# Varying a nanobody against a nuclear transport factor 2 family protein

Target sequence: MTAQATDRDAILRVAQDYVEGMLFADESRLRSAFHPQCRIIGHFRGELEWLSLDDFVGALLDAGPALAEGGTPVWDVQALDITGDAASLKVVDDYAEMRFTDYLSLLKIGGRWSIINKLYYLHD

Starting nanobody (VHH) sequence: QLQLVESGGGLVQAGGSLRLSCTASGSTGRMGWFRQGPGKEREFVAVISESGRDTYYVDSVKGRFTISRDNAKNTLYLQMNSLKSEDTAVYYCAARDPHRFLKAYWGKGTRVTVSS

Co-folded model of the target and the binder:
Amino acid sequence: MTAQATDRDAILRVAQDYVEGMLFADESRLRSAFHPQCRIIGHFRGELEWLSLDDFVGALLDAGPALAEGGTPVWDVQALDITGDAASLKVVDDYAEMRFTDYLSLLKIGGRWSIINKLYYLHD
Amino acid sequence: QLQLVESGGGLVQAGGSLRLSCTASGSTGRMGWFRQGPGKEREFVAVISESGRDTYYVDSVKGRFTISRDNAKNTLYLQMNSLKSEDTAVYYCAARDPHRFLKAYWGKGTRVTVSS
């Protein structure tokens, strides 16, 4: 297994923790996927959002689960580009009857990959 | 400013039923019921999608509680059957703004007391 193949698997596991953490309202999985200083940025139905991790996690917990236990998360990797300890990941994911395209910036810090920025687009 | 008004709480014997209602002053995104028992943290009970198609329940109420909504009346319901003493709590209606994900509205709550 090459170093980049190991990094690819780790990054995809971080993305899975993000998507499933969001769908199941799982705080520990969400916080494991994101760097504490990250930002979540995009337009939600015309209104600019520029969120801290605490605001994002709090809103998801207050919204409750968006997928029943035993349901199949719907998400797909569109592109992943890894250069050294930095990565850019594009995913399309479904949440709460909405479809998003996420541009995730990731950084490897102390041997661990984390999302340092989520830039999203909410599809009609 | 969206307002949520709950009704239907009260005192009921174990094994009994109650139906909670929550009327919103306008259109909402996803809605849900949350509850806070004595000395406990608030927990989700049931949530329903904006369309009303998808529902999710905490394990302790599955098979006993049914969440539904009537979007024409801007009203959320919770049918609670086979009530247990551990269901005693203040039940809160929650709704998401349809245009601002972070913007949530909460009712003032309705008390449900289940006596043995």
């Amino acid at each position: 297994m090459t170093a980049q193949a190991t990094d690819r698997d780790a990054i995809l596991r971080v993305a899975q923790d993000y998507v499933e953490g969001m769908l199941f309202a799982d705080e520990s999985r969400l916080r494991s996927a994101f760097h504490p200083q990250c930002r979540i940025i995009g337009h939600f139905r015309g209104e600019l959002e520029w969120l801290s991790l605490d605001d994002f996690v709090g809103a998801l917990l207050d919204a409750g689960p968006a997928l029943a236990e035993g349901g199949t998360p719907v998400w797909d990797v569109q592109a992943l580009d890894i250069t050294g300890d930095a990565a850019s990941l594009k995913v399309v994911d479904d949440y709460a009857e909405m479809r998003f395209t996420d541009y995730l910036s990731l950084l490897k810090i102390g041997g661990r990959w984390s999302i340092i920025n989520k830039l999203y687009y909410l599809h009609d | 400013q969206l307002q949520l008004v709950e009704s239907g709480g009260g005192l009921v014997q174990a094994g009994g039923s109650l139906r909670l209602s929550c009327t919103a002053s306008g259109s909402t995104g996803r809605m849900g019921w949350f509850r806070q028992g004595p000395g406990k943290e608030r927990e989700f009970v049931a949530v329903i999608s904006e369309s009303g198609r998808d529902t999710y329940y905490v394990d302790s109420v599955k098979g006993r509680f049914t969440i539904s909504r009537d979007n024409a009346k801007n009203t959320l319901y919770l049918q609670m059957n086979s009530l247990k003493s551990e269901d005693t709590a203040v039940y809160y209606c929650a709704a998401r703004d349809p245009h601002r994900f972070l913007k949530a509205y909460w009712g003032k709550g309705t008390r449900v007391t289940v006596s043995s």

The site on this nuclear transport factor 2 family protein includes a helical stretch from Asp55 to Ala63 and the following loop, Gly64 to Glu69. Nearby lie the target's strand residues Phe44, Glu47, Glu49, Leu51 and Tyr95, and its loop residues Arg45 and Glu97. Numbering is sequential along each chain and follows no antibody scheme.

Every structure and outcome here is computed, not measured. Each variant is made from and compared with the working design, initially the starting nanobody.

## R30K and E50M

Binder Arg30 hydrogen-bonds to the backbone of target Ala63, Gly64 and Pro65, while binder Glu50 forms a salt bridge with target Arg45. What happens with lysine at 30 and methionine at 50?

Prediction: The variant is far inferior by the score and cannot be placed reliably on the target. Lost hydrogen bonds, the lost charge pair or both could be responsible.

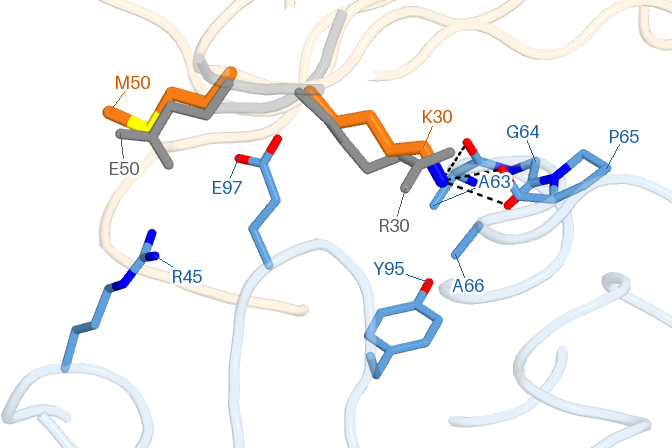
R30K and E50M, with old side chains gray, new ones orange and target residues, including Arg45 and Ala63 to Ala66, blue. Here and below, any dashes link polar atoms that lie close in one sampled model; the description keeps to bonds found in a majority of the models.

## R30V

Besides its hydrogen bonds, binder Arg30 rests against target Ala63 and Ala66. How does a compact valine compare?

Prediction: The modelled interaction gets much weaker, and no dependable arrangement emerges. Valine's side chain cannot donate hydrogen bonds, probably leaving the backbone carbonyls at the end of the target helix without a partner.

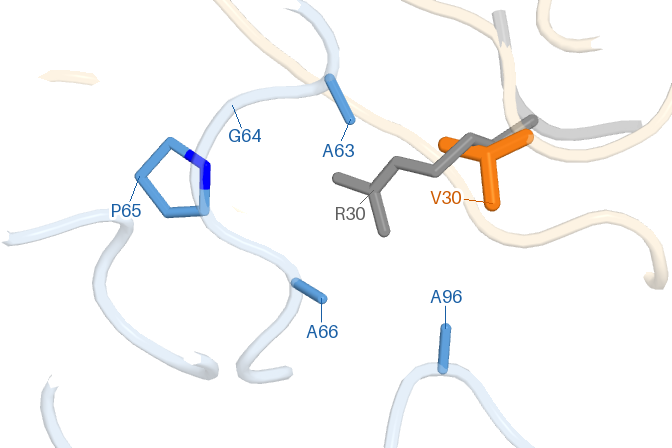
R30V beside target Ala63 to Ala66 and Ala96.

## R30L

Leucine, which reaches farther than valine, replaces binder Arg30 against target Ala63 to Ala66. What does this do?

Prediction: The change is predicted to be very harmful, leaving the binder's placement uncertain. Extra nonpolar surface apparently cannot replace arginine's polar contacts.

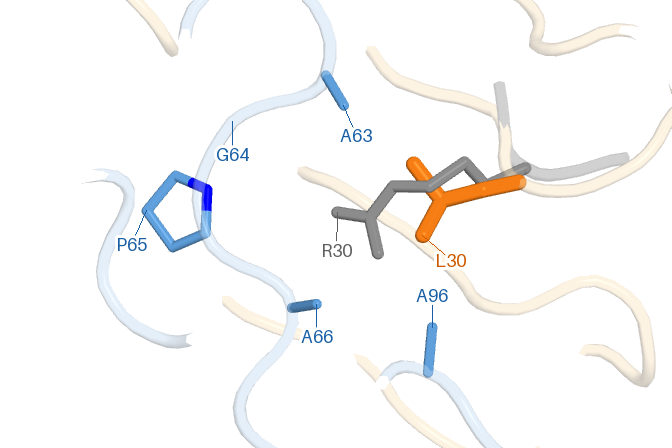
R30L near target Ala63 to Ala66 and Ala96.

## S49R

Binder Ser49 touches and hydrogen-bonds to target Glu97. What follows from putting a positive arginine beside this acid?

Prediction: Arginine is expected to reduce affinity sharply, and the complex has no trustworthy geometry. Despite the complementary charge, it may be too large for the space serine occupies.

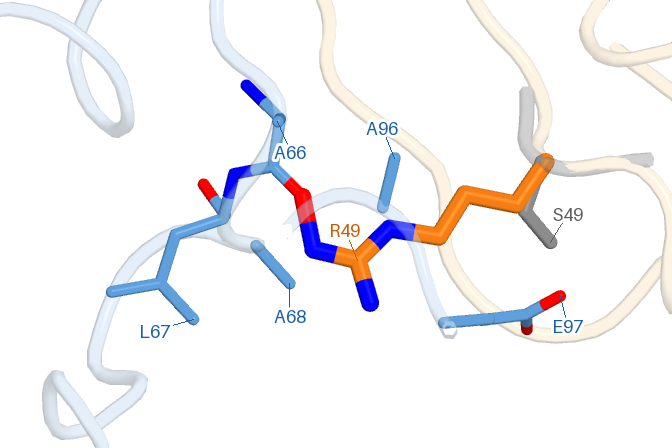
S49R with target Ala66 to Ala68, Ala96 and Glu97.

## R30Y

Binder Arg30 donates hydrogen bonds to the target backbone from Ala63 to Pro65. How does tyrosine, with a ring and a hydroxyl donor, fare?

Prediction: By the score it is far inferior, with no reliable fit. A rigid ring with one hydroxyl probably cannot reproduce the reach and spread of arginine's donors.

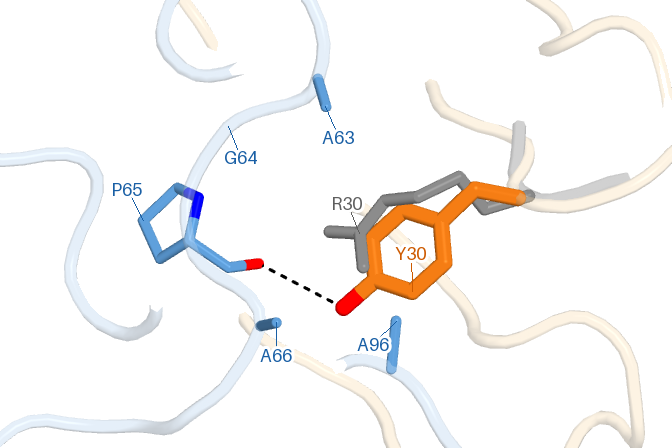
R30Y alongside target Ala63 to Ala66 and Ala96.

## D54S and H99L

Binder Asp54 lies near the similarly charged target Glu97, and binder His99 grazes target Phe44, Arg45 and Glu47. What is the effect of serine at 54 with leucine at 99?

Prediction: The pair is predicted to be very harmful, and its contacts cannot be assigned with confidence. The old contacts do not explain this, and neither change can be blamed individually.

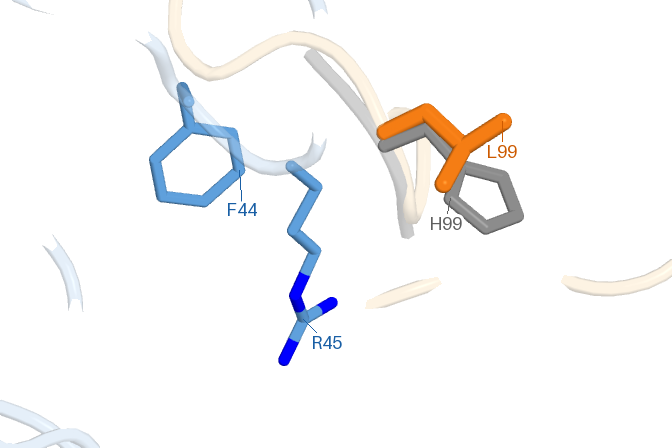
H99L next to target Phe44 and Arg45.

## S51Y and F101W

Binder Ser51 hydrogen-bonds to target Glu97 through backbone and side chain, while binder Phe101 sits against target Phe44, Ala59 and Leu60. What if they grow to tyrosine and tryptophan, respectively?

Prediction: The modelled interaction gets weaker, and the binder's position is unresolved. Crowding at either site is plausible. The starting nanobody remains the working design.

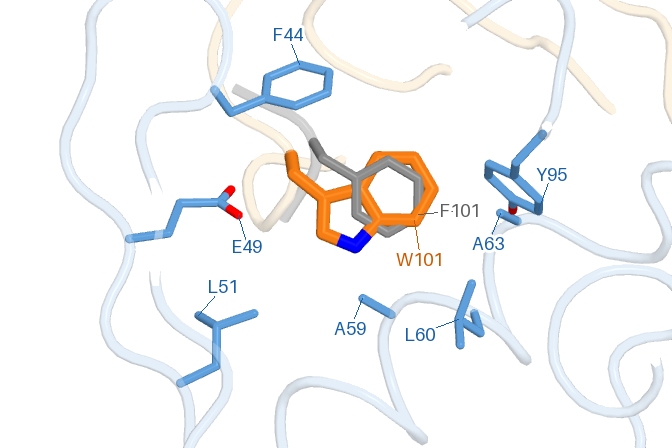
F101W among target residues including Phe44, Ala59, Leu60 and Tyr95.

## L102Y

Binder Leu102 lies against target Leu51 and Asp55. How does the larger, aromatic tyrosine do here?

Prediction: The change is predicted to be harmless, but brings no clear gain and is not kept. Tyr102 contacts target Glu49 and Leu51, and binder Phe101 gains contact with target Ala63. The new packing may simply offset what is lost.

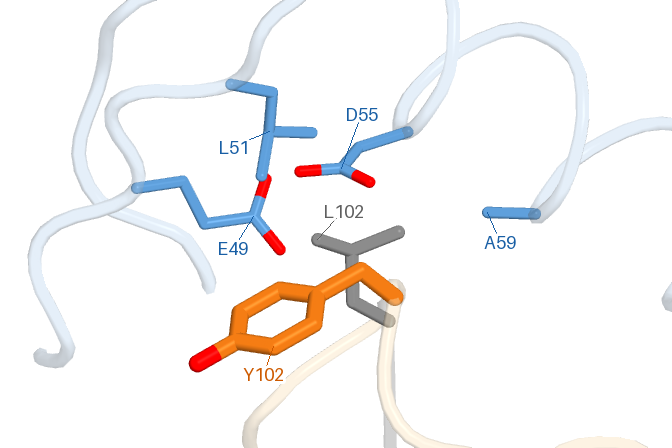
L102Y with target Glu49, Leu51, Asp55 and Ala59.

## R100H

Binder Arg100 only brushes target Phe44, Glu47 and Glu49. Does a shorter, mostly neutral histidine alter the outcome?

Prediction: Expected affinity stays about the same, so arginine remains. His100 rests against target Glu47. Arginine's charge seems to contribute little, despite the nearby acids.

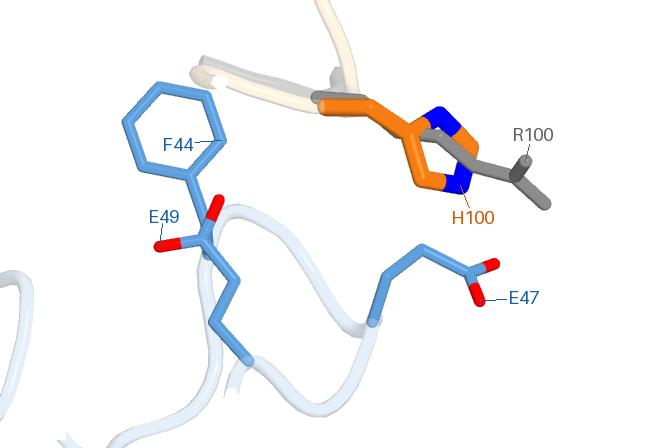
R100H near target Phe44, Glu47 and Glu49.

## P98A

The backbone of binder Pro98 hydrogen-bonds to target Arg45. What happens when the more flexible alanine takes its place?

Prediction: The variant is about level by the score and is not adopted. Ala98 makes the same backbone bond, which apparently does not need the proline ring.

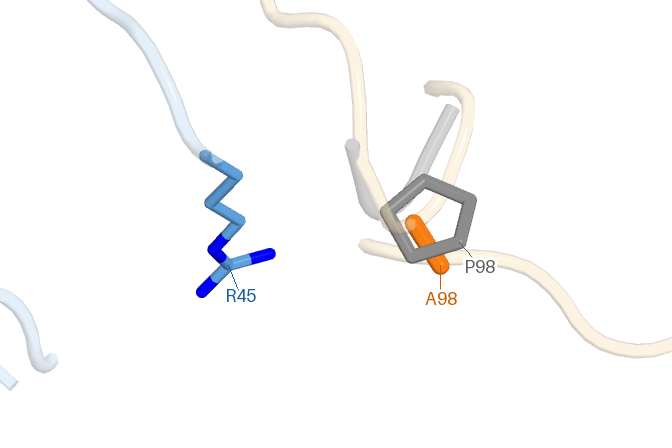
P98A beside target Arg45.

## R96P

Binder Arg96 hydrogen-bonds to the backbone of target Ala59 and lies along target Ala59, Asp62 and Ala63. What does proline do here?

Prediction: The modelled interaction is essentially unchanged in strength, and the working design stands. Pro96 has no persistent target contact. Binder Glu50 also loses its salt bridge to target Arg45, and binder Ser51 its hydrogen bonds to target Glu97. The contacts do not explain why these losses cost so little.

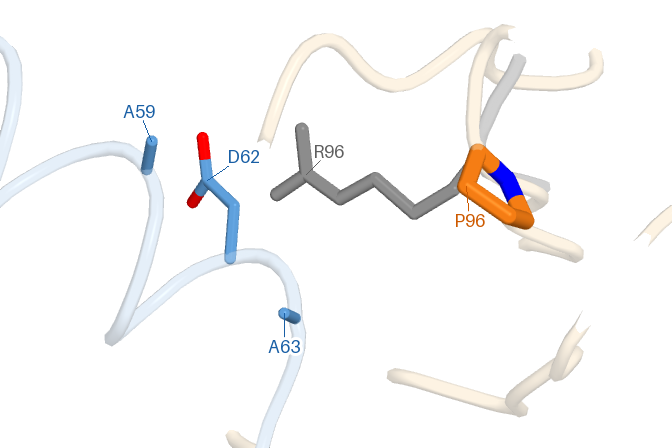
R96P with target Ala59, Asp62 and Ala63.

## Y56F and H99A

Binder Tyr56 covers target Pro65 to Ala68 and hydrogen-bonds to the Ala66 backbone. Binder His99 skims target Phe44, Arg45 and Glu47. How do phenylalanine at 56 and alanine at 99 compare?

Prediction: Together they are predicted to be harmless, without clear benefit, and are not kept. Phe56 preserves the packing without the hydrogen bond, and Ala99 stays peripheral. Binder Ser49 and Ser51 lose some contact with target Glu97, and binder Leu102 leaves target Asp55. The tyrosine hydroxyl appears dispensable.

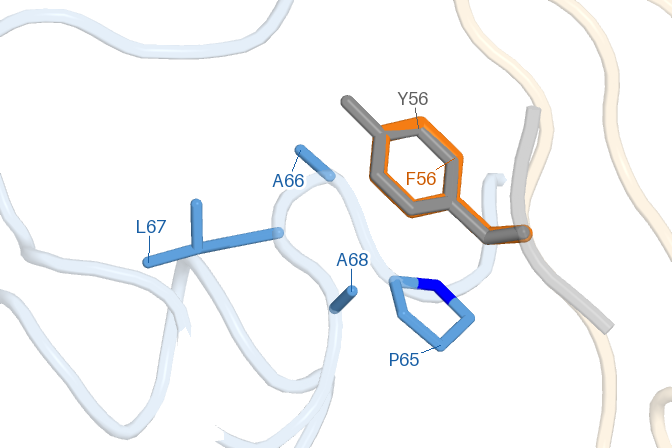
Y56F against target Pro65 to Ala68.

## Y56L and R96K

Binder Tyr56 lies on the target loop from Pro65 to Ala68, and binder Arg96 on the target helix at Ala59, Asp62 and Ala63. What comes of leucine at 56 with lysine at 96?

Prediction: This variant is superior by the score and becomes the working design. Leu56 keeps the loop packing without the hydrogen bond, Lys96 touches only target Ala63, and binder Phe101 gains contact with target Leu51 and Phe56. Slimmer side chains may let the surfaces settle together, though neither change is tested alone.

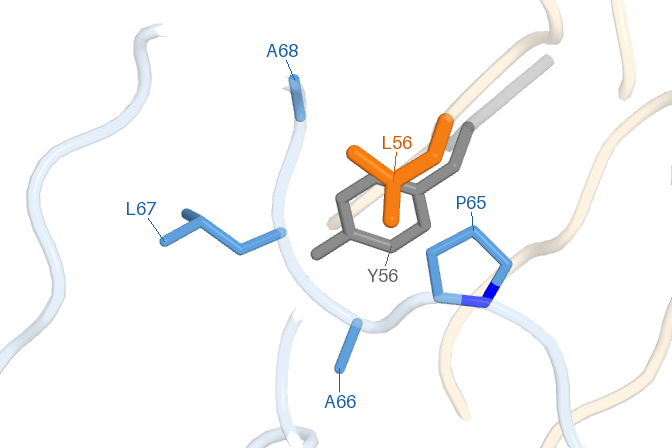
Y56L beside target Pro65 to Ala68.

## A104T

Binder Ala104 touches target Asp62. What is the effect of threonine, which is larger and more polar?

Prediction: Threonine is expected to enhance affinity and joins the working design. Thr104 still touches target Asp62. Binder Phe101 trades target Leu51 and Phe56 for Tyr95, and the backbone of binder Leu102 gains a hydrogen bond to target Glu49. The benefit may therefore come from a shift in the binder's loop.

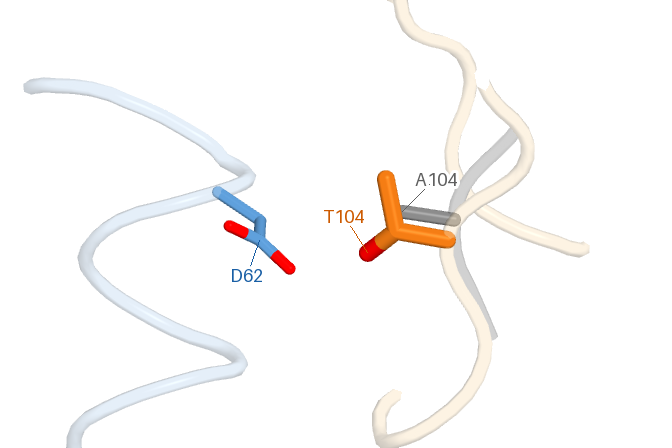
A104T next to target Asp62.

## L56Y

Binder Leu56 rests on target Pro65 to Ala68. What happens if tyrosine returns, now that the binder carries Lys96 and Thr104?

Prediction: The modelled interaction is about as strong as before, so leucine stays. Tyr56 restores the hydrogen bond to the target Ala66 backbone, binder Val47 gains contact with target Gly64, and binder Arg30 loses its packing against target Ala63. This tie suggests, without proving, that the earlier paired gain owes more to R96K.

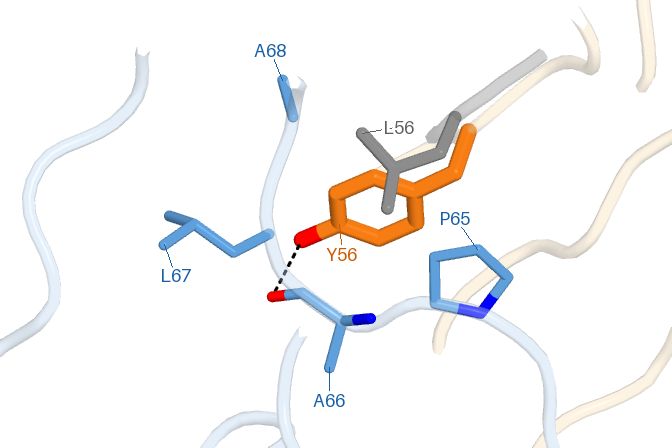
L56Y along target Pro65 to Ala68.

## L56I

Binder Leu56 meets the largely nonpolar target stretch from Pro65 to Ala68. How does its isomer isoleucine, branched closer to the backbone, compare?

Prediction: The change is predicted to be helpful and is carried forward. Ile56 touches the same target residues. Binder Asp59 comes near the similarly charged target Glu69, binder Arg30 loses its packing against target Ala63, and binder Leu102 its backbone bond to target Glu49. These shifts do not explain the gain, though isoleucine's shape may suit the loop better.

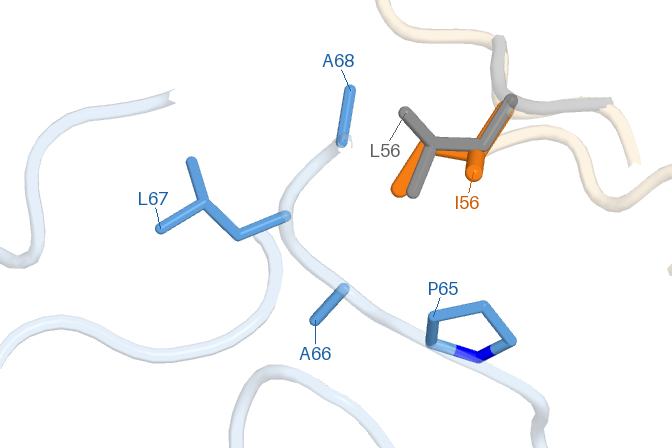
L56I against target Pro65 to Ala68.

## The design with Y56I, R96K and A104T

The best design overall carries these three changes and is far superior to the start by the score, with a confidently predicted interface.

Its sequence: QLQLVESGGGLVQAGGSLRLSCTASGSTGRMGWFRQGPGKEREFVAVISESGRDTIYVDSVKGRFTISRDNAKNTLYLQMNSLKSEDTAVYYCAAKDPHRFLKTYWGKGTRVTVSS

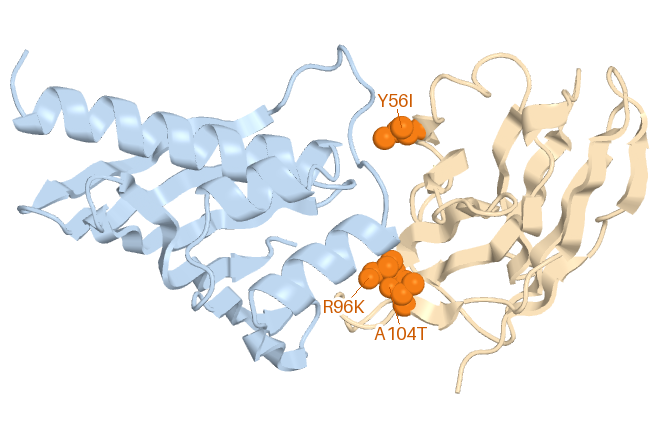
The whole final complex, with the target pale blue, the binder pale orange and the side chains changed by Y56I, R96K and A104T as orange spheres.

## What this target wants from a binder

The predictions favor arginine at binder position 30, hydrogen-bonding to the backbone where the target helix ends, and a small polar serine at 49, facing target Glu97. At binder position 56 they favor nonpolar packing on target Pro65 to Ala68, best supplied by isoleucine among the residues tried.

Along the target helix, they favor binder Lys96 and Thr104, with binder Phe34 and Trp106 against target Asp62. Binder Phe101 covers the hydrophobic patch of target Phe44, Ala59, Leu60 and Tyr95. Binder positions 98, 100 and 102 appear more forgiving.

The predictions argue against valine, leucine or tyrosine at binder position 30 and arginine at 49. They also disfavor R30K with E50M, D54S with H99L, and S51Y with F101W, although those warnings apply to the pairs and not to either member alone.